Biochemist: A leucine sits among the charged residues of one helix on our target, a molybdenum cofactor synthesis domain protein from Methanotrichaceae. The binder facing it is a nanobody, numbered sequentially along its chain.

The target sequence: MIIDVVVVSTSRFRRFGAAAEPKGAEDLSGRAILDRLEAAGRSFTYRLIPDGAEEVRRAILESEADVVVLCGGTGLAPGDMTIEGAEPLFDKTIPGFGEIFRQRSQEEVGTRAILTRAAAGVVGGVPVFCLPGSPSAASLGIDLILAEVDHILHHISE

The starting nanobody: QVQLQESGGGLVQAGSSLRLACAATGSISSLYSVGWYRQAPGKQRGMVAIILSGGSTIYADSVKGRFTISRDNAKNTVYLQMNSLKPEDTATYYCHAFPSRGRGGRGGGGVYWGQGTQVTVSS

Co-folded model of the target and the binder:
Amino acid sequence: MIIDVVVVSTSRFRRFGAAAEPKGAEDLSGRAILDRLEAAGRSFTYRLIPDGAEEVRRAILESEADVVVLCGGTGLAPGDMTIEGAEPLFDKTIPGFGEIFRQRSQEEVGTRAILTRAAAGVVGGVPVFCLPGSPSAASLGIDLILAEVDHILHHISE
Amino acid sequence: QVQLQESGGGLVQAGSSLRLACAATGSISSLYSVGWYRQAPGKQRGMVAIILSGGSTIYADSVKGRFTISRDNAKNTVYLQMNSLKPEDTATYYCHAFPSRGRGGRGGGGVYWGQGTQVTVSS
Repeated sequence: MIIDVVVVSTSRFRRFGAAAEPKGAEDLSGRAILDRLEAAGRSFTYRLIPDGAEEVRRAILESEADVVVLCGGTGLAPGDMTIEGAEPLFDKTIPGFGEIFRQRSQEEVGTRAILTRAAAGVVGGVPVFCLPGSPSAASLGIDLILAEVDHILHHISE
Repeated sequence: QVQLQESGGGLVQAGSSLRLACAATGSISSLYSVGWYRQAPGKQRGMVAIILSGGSTIYADSVKGRFTISRDNAKNTVYLQMNSLKPEDTATYYCHAFPSRGRGGRGGGGVYWGQGTQVTVSS
């Protein structure tokens, strides 16, 4: 099982280009994700892309990984297009991911969790997760993914 | 394993039409998506149009209303009808396929690309 970690940030992409690791892009959220994957003994890839619905769809559909994790670009600004890029590809949605994510976020940010956008779905047998871009949101998201990903993959293969 | 072969490219004048075809050697109905990407010199490869297994289509904003993707499962072929061609449409056009990975397996396997077909639109 290989997990493709795709960090979405126009500002980091403009400053650092297509980075192959979080350190080369000063990517605290990417580092938080990769540290947890390493601690869990999971194989992964990492890449940095600019925002955009077409960029997100390209990243998903060109991925050869078993799981795709998108981090960043989930807010309400016009340039935040990660969920909007990914959702049209979902042949099944996983609404419980976003629900639990917001429930856990509420413990930290209270009613501001209304603004928290996290989503998950299945693209041609590949689970795809969309996480907010802050280090704390990335850490929460990957912890939830690591808890459930093997179970999700089992049910997809039924 | 799926192999993809594009055809129908060429040199045309602005305002003309072309129809690209992508023939597959495996069953196209087992693919999650088939679509077209394009790459102009010095540019990154970008999505043009895709058709999903359920029949839904997604287009790049730059081609909406001018290009139509369609699928013929009996011929195992995906078409791109390109109308009102502009010089900006000049590129190498690649067929791309994303296989369905859930049934009978754990995932894995690659994506598939064709070799590309050149479309050149002169003013």

Structural biologist: That leucine is target L61, met by the binder's Y32, H96 and F98. Every structure and outcome here is computed, with no affinity measured. The best design so far is the parent sequence for each variant.

Biochemist: What happens with L to I at position 31 and S to A at 33 in CDR1, L to F at 52 in CDR2, and F to Y at 98 in CDR3?

Structural biologist: Predicted binding is greatly reduced, with no reliable pose. In the parent, F98 lies against target L61 and V126, where an added hydroxyl may fit poorly, but no replacement is tested alone.

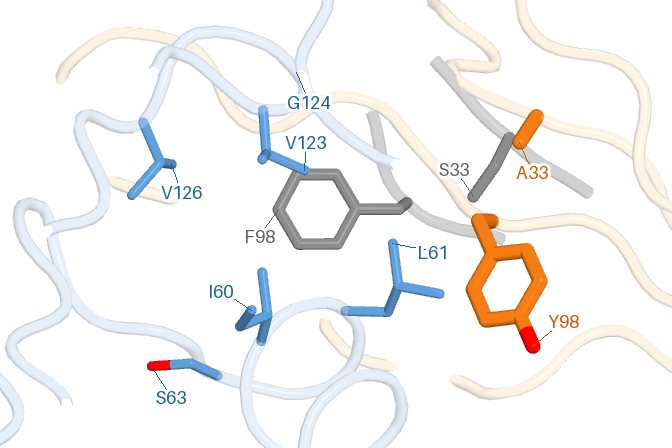
F to Y at 98 and S to A at 33 near target L61 and V126, with old side chains gray, new ones orange and target residues blue. In every panel, a dashed line is a polar contact in that particular model; the text follows the consensus of the predictions, so the two can differ.

Biochemist: And Y to W at position 32, with F to I at 98, P to L at 99 and S to N at 100?

Structural biologist: This is predicted to bind far worse, and its placement is uncertain. The parent's Y32 nestles against target L61, V123 and G124 and hydrogen-bonds to the L89 backbone. Reshaping both aromatics may spoil that fit.

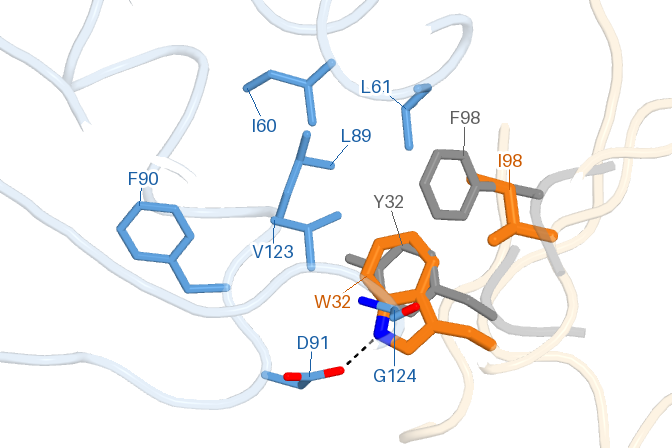
Y to W at 32 and F to I at 98, with target L61, L89 and V123.

Biochemist: Within CDR3, what about P to A at position 99, G to L at 104, R to N at 106 and G to I at 109?

Structural biologist: The modelled interaction gets weaker. Binder I109 now rests on target E64, while the other positions lose faint contacts with target G124, S157 and D66. Altered loop flexibility might contribute.

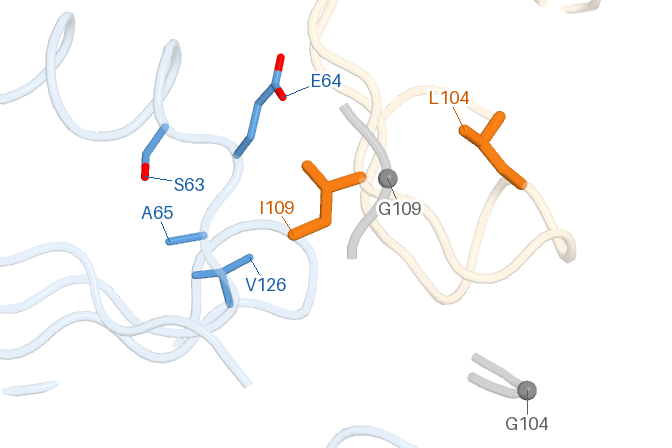
G to I at 109 and G to L at 104, with target E64 and A65.

Biochemist: What does I to Q at position 58 in CDR2 do?

Structural biologist: It is predicted to destabilize the complex severely, leaving no dependable pose. The isoleucine covers target R57 and P88. Arginine's stem and proline's ring offer hydrocarbon surfaces, which probably suit a polar amide poorly.

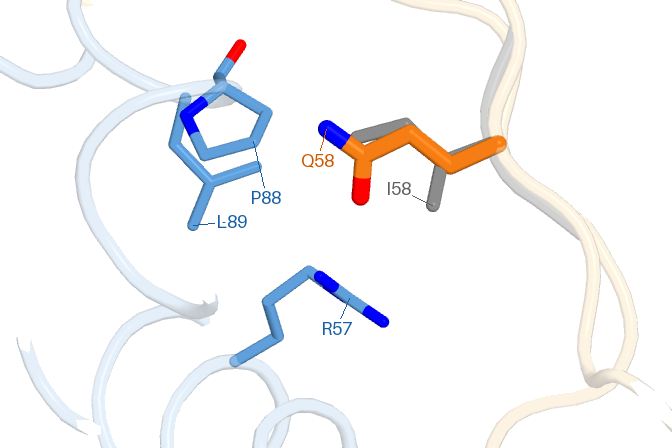
I to Q at 58, laid onto the parent's pose, with target R57 and P88.

Biochemist: Take I to L at position 50 in CDR2, with R to L at 101, G to P at 105 and G to S at 109 in CDR3.

Structural biologist: That variant underperforms badly in silico. The parent's R101 hydrogen-bonds to the target backbone at S63, A65 and G124, whereas leucine only grazes G124 and G125. The binder shifts, and its H96 leaves target L61.

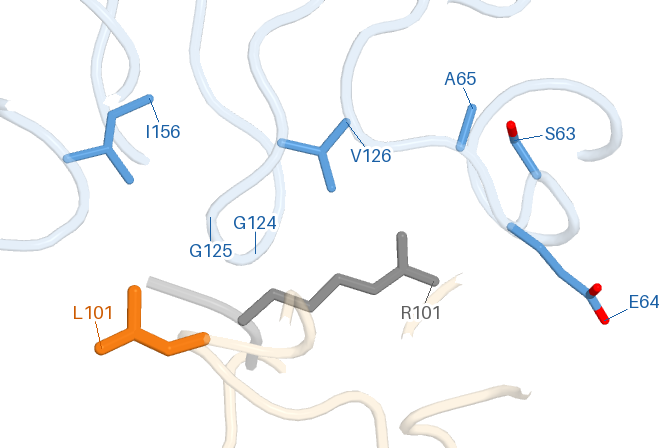
R to L at 101, with target S63, A65 and G124.

Biochemist: How does S to R at position 100 fare?

Structural biologist: Predicted binding is improved, and this becomes the parent sequence. Serine only skims target G124. Arginine lies against it and reaches target D91 to form a salt bridge, so length and positive charge probably both help.

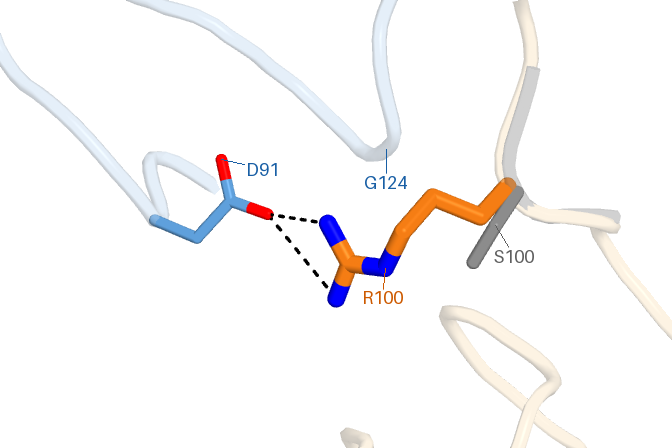
S to R at 100, with target D91 and G124.

Biochemist: Next is Y to L at position 32, I to V at 50, P to T at 99 and G to N at 109.

Structural biologist: The modelled interaction gets much weaker, with no trustworthy arrangement. Leucine lacks the ring and hydroxyl that Y32 presents to target V123 and L89, and valine shortens a side chain touching target L61. Either could matter.

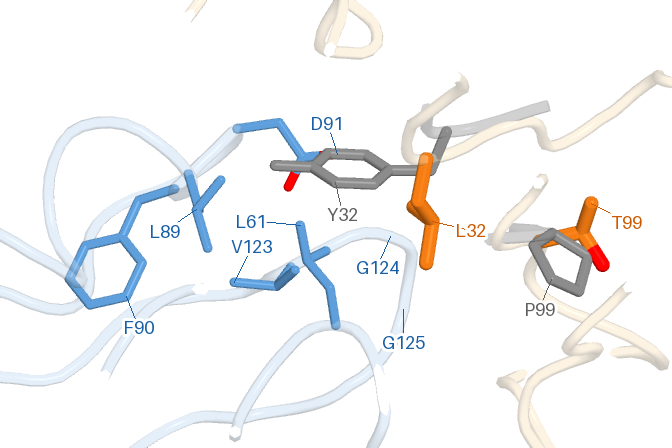
Y to L at 32 and P to T at 99, laid onto the parent's pose, with target L89, V123 and G124.

Biochemist: What of S to R at position 53 in CDR2, plus R to A at 100, R to L at 101 and V to A at 111 in CDR3?

Structural biologist: Predicted binding is sharply reduced, and no convincing pose emerges. The side chains serving target D91 and the S63 and A65 backbone disappear together, a likely cause. Valine's contact with target E64 is also at stake.

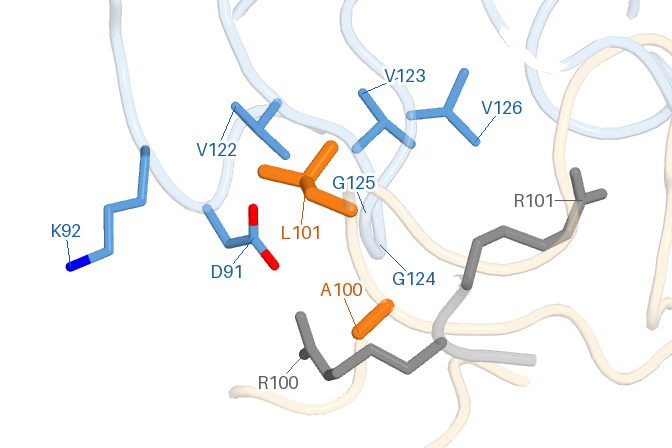
R to L at 101 and R to A at 100, laid onto the parent's pose, with target D91 and G124.

Biochemist: And I to D at position 50?

Structural biologist: It is predicted to bind much worse. Isoleucine sits against target L61, but aspartate hardly reaches it, and binder H96 loses its packing there too. A charge beside that hydrophobic patch is probably costly.

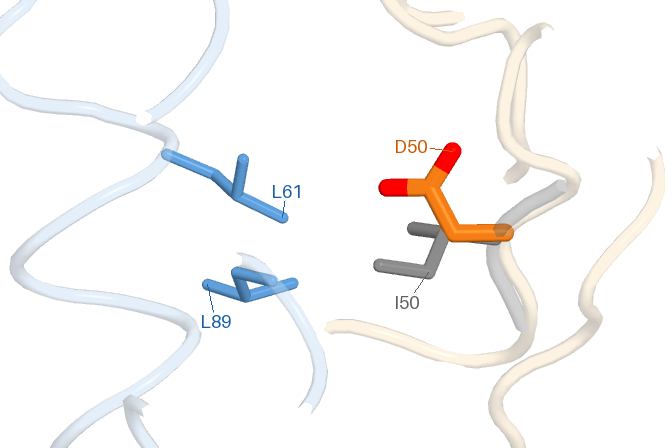
I to D at 50, with target L61 and L89.

Biochemist: Consider S to A at position 33, I to L at 58, P to T at 99 and G to Y at 105.

Structural biologist: The combination outperforms in silico and is the new parent sequence. Binder A33 settles against target L61, though Y32 loses that contact. Binder L58 touches target R57 and P88, where the parent's isoleucine holds only R57, and framework M47 meets target E54. The binder's T99 and Y105 add no firm contact. Better nonpolar packing is plausible, but the credit cannot be divided.

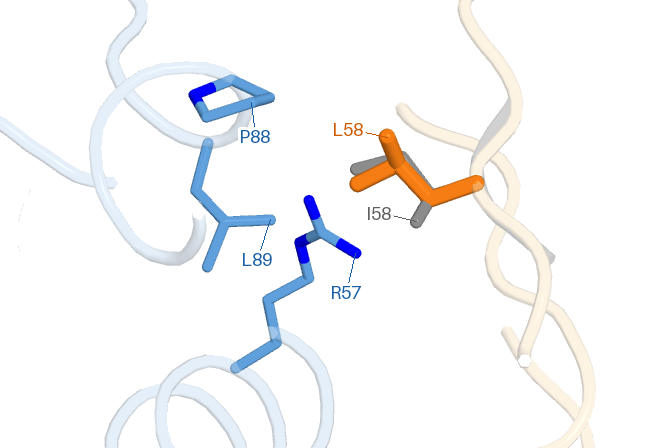
I to L at 58, with target R57 and P88.

Biochemist: What about Y to F at position 32, with H to W at 96, R to F at 101 and G to F at 109?

Structural biologist: These are predicted to destabilize the complex greatly, and the pose is unresolved. The parent's Y32, H96 and R101 all hydrogen-bond to target backbone, including L89, L61 and S63 respectively. The replacements remove or reposition those polar groups.

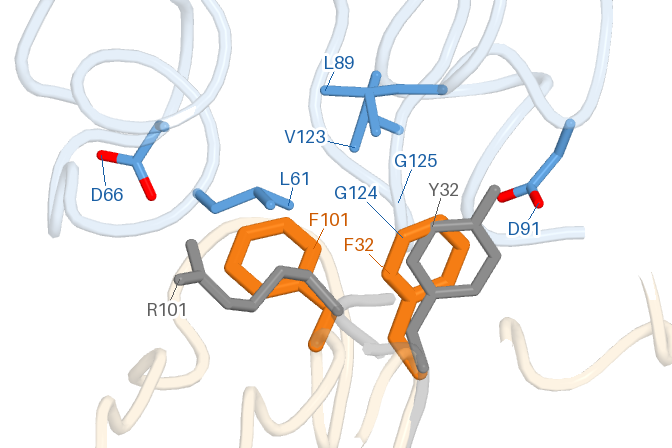
Y to F at 32 and R to F at 101, with target L89, V123 and G124.

Biochemist: Now V to M at position 34 in CDR1, G to S at 54 and S to T at 56 in CDR2, and R to I at 103 in CDR3?

Structural biologist: The modelled interaction gets stronger, and all are carried into the parent sequence. Binder I103 rests on target S157, which arginine only brushes, while framework W113 leaves target E62. The other replacements make no lasting contact, so the contacts explain little of the gain.

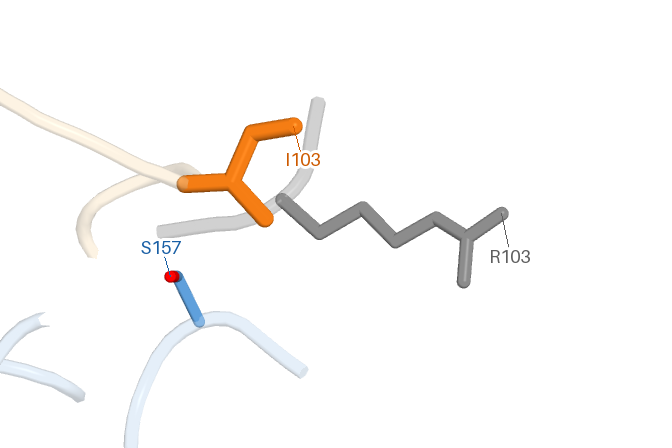
R to I at 103, with target S157.

Biochemist: How about F to V at position 98, Y to I at 105, G to R at 108 and V to R at 111?

Structural biologist: This is predicted to bind worse. Binder V98 keeps target L61 but no longer reaches V123. Backbone hydrogen bonds from binder 108 to target E64 and from binder H96 to target L61 vanish. The new bond from binder R111 to the target's S63 backbone apparently cannot compensate.

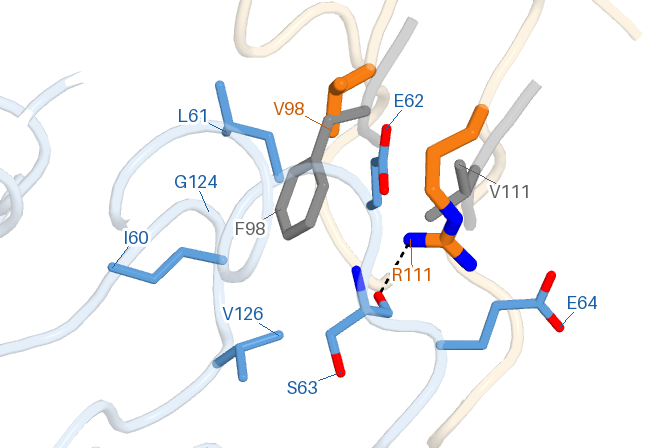
V to R at 111 and F to V at 98, with target L61, S63 and E64.

Biochemist: Then T to E at position 99, R to M at 100, R to Y at 101 and Y to K at 105?

Structural biologist: It underperforms heavily in silico, with no credible pose. Methionine cannot form a salt bridge with target D91, and tyrosine is unlikely to reproduce arginine's hydrogen bonds.

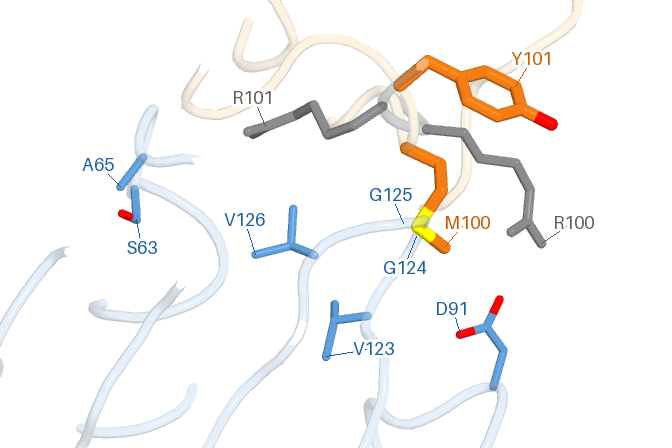
R to Y at 101 and R to M at 100, laid onto the parent's pose, with target S63, A65 and D91.

Biochemist: And R to S at position 100, R to L at 101, G to T at 104 and V to A at 111?

Structural biologist: Predicted binding is again greatly reduced, with the placement unsettled. Serine is uncharged and too short for target D91, leucine offers no side-chain hydrogen bonds, and alanine has less surface for target E62 and E64.

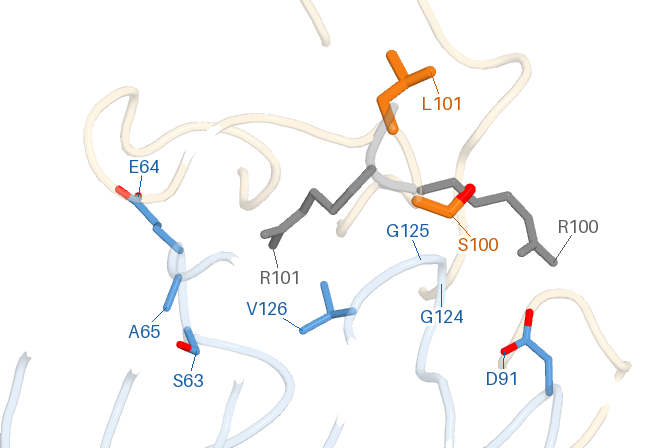
R to L at 101 and R to S at 100, laid onto the parent's pose, with target S63, A65 and D91.

Biochemist: What does V to R at position 111 do alone?

Structural biologist: It is predicted to bind far worse. Valine lies against target E62 and E64. Arginine gains a salt bridge to E64 and hydrogen bonds to the target backbone from L61 to S63. However, framework Y37 loses target R58, and M47 loses target E54 and R57. Accommodating arginine may pull the framework away from the helix.

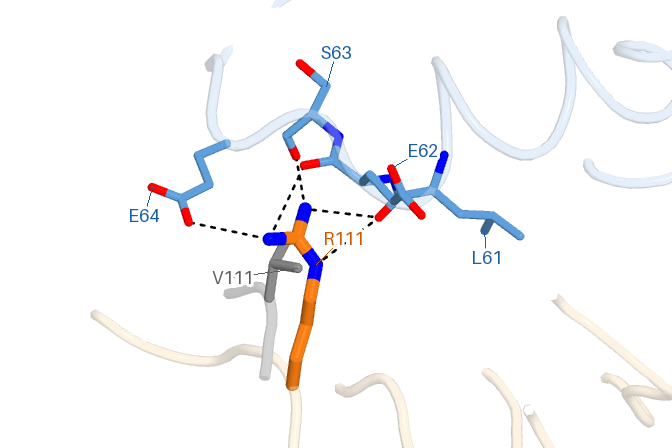
V to R at 111, with target L61, E62, S63 and E64.

Biochemist: What about I to V at position 50, R to N at 101, I to V at 103 and G to N at 109?

Structural biologist: The modelled interaction gets far weaker. Binder V50 still touches target L61, but V103 loses target S157. Binder N101 retains only the backbone bond to target G124, presumably being too short to reach S63 and A65.

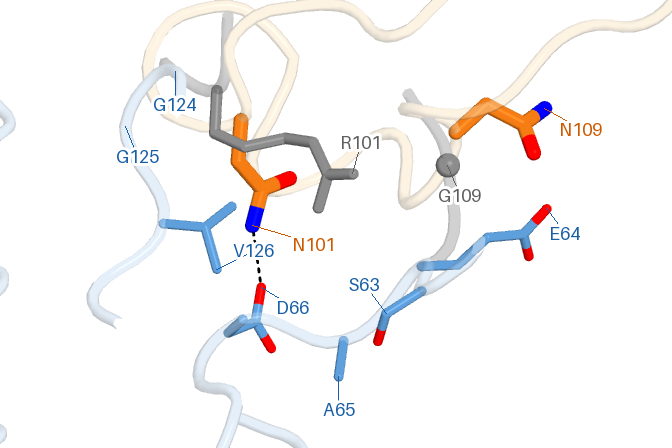
R to N at 101 and G to N at 109, with target S63, A65 and G124.

Biochemist: And R to A at position 101?

Structural biologist: That replacement alone is predicted to destabilize the complex severely, with no reliable pose. Arginine lies along target G125 and V126 and bonds to the S63 and A65 backbone. A methyl group can do neither job, which suggests this side chain is an anchor.

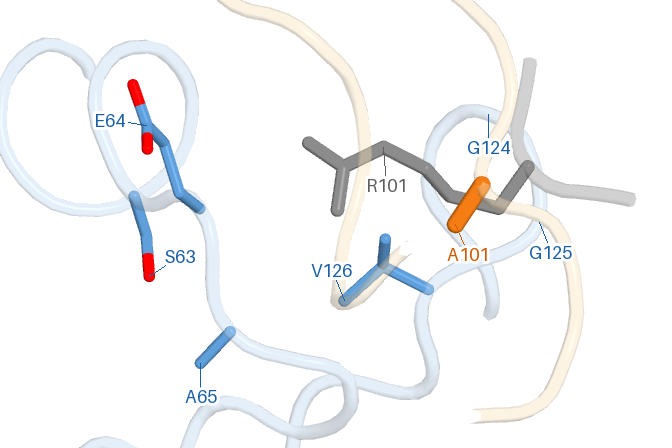
R to A at 101, with target S63, A65, G125 and V126.

Biochemist: Which design comes out best?

Structural biologist: The one carrying A33, M34, S54, T56, L58, T99, R100, I103 and Y105. It is predicted to bind far better than the start, with a confidently modelled interface.

Its sequence: QVQLQESGGGLVQAGSSLRLACAATGSISSLYAMGWYRQAPGKQRGMVAIILSSGTTLYADSVKGRFTISRDNAKNTVYLQMNSLKPEDTATYYCHAFTRRGIGYRGGGGVYWGQGTQVTVSS

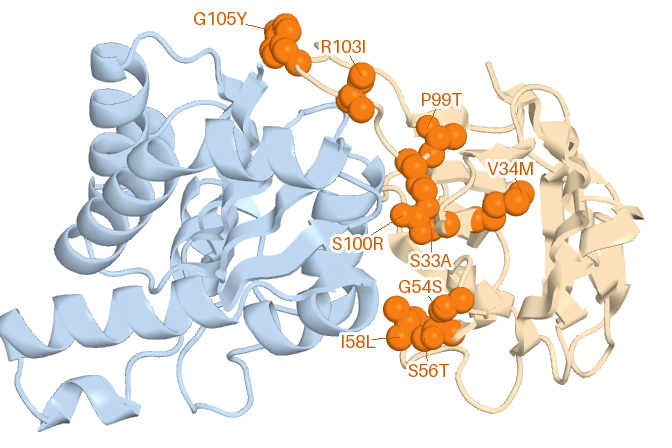
The final complex, target pale blue and binder pale orange, with side chains that differ from the start as orange spheres.

Biochemist: What does this target want from a binder?

Structural biologist: The predictions favor arginine at binder 101 for the target's S63 and A65 backbone, and at 100 for target D91. They favor nonpolar side chains at binder 50, against target L61, and at 58, against target R57 and P88. Binder Y32, H96 and F98 appear worth keeping around target L61, L89 and V123, though they are only replaced in combinations. The predictions argue against replacing R101, putting aspartate at 50 or glutamine at 58, and exchanging the compact V111 for arginine, whose added bonds come with lost framework contacts.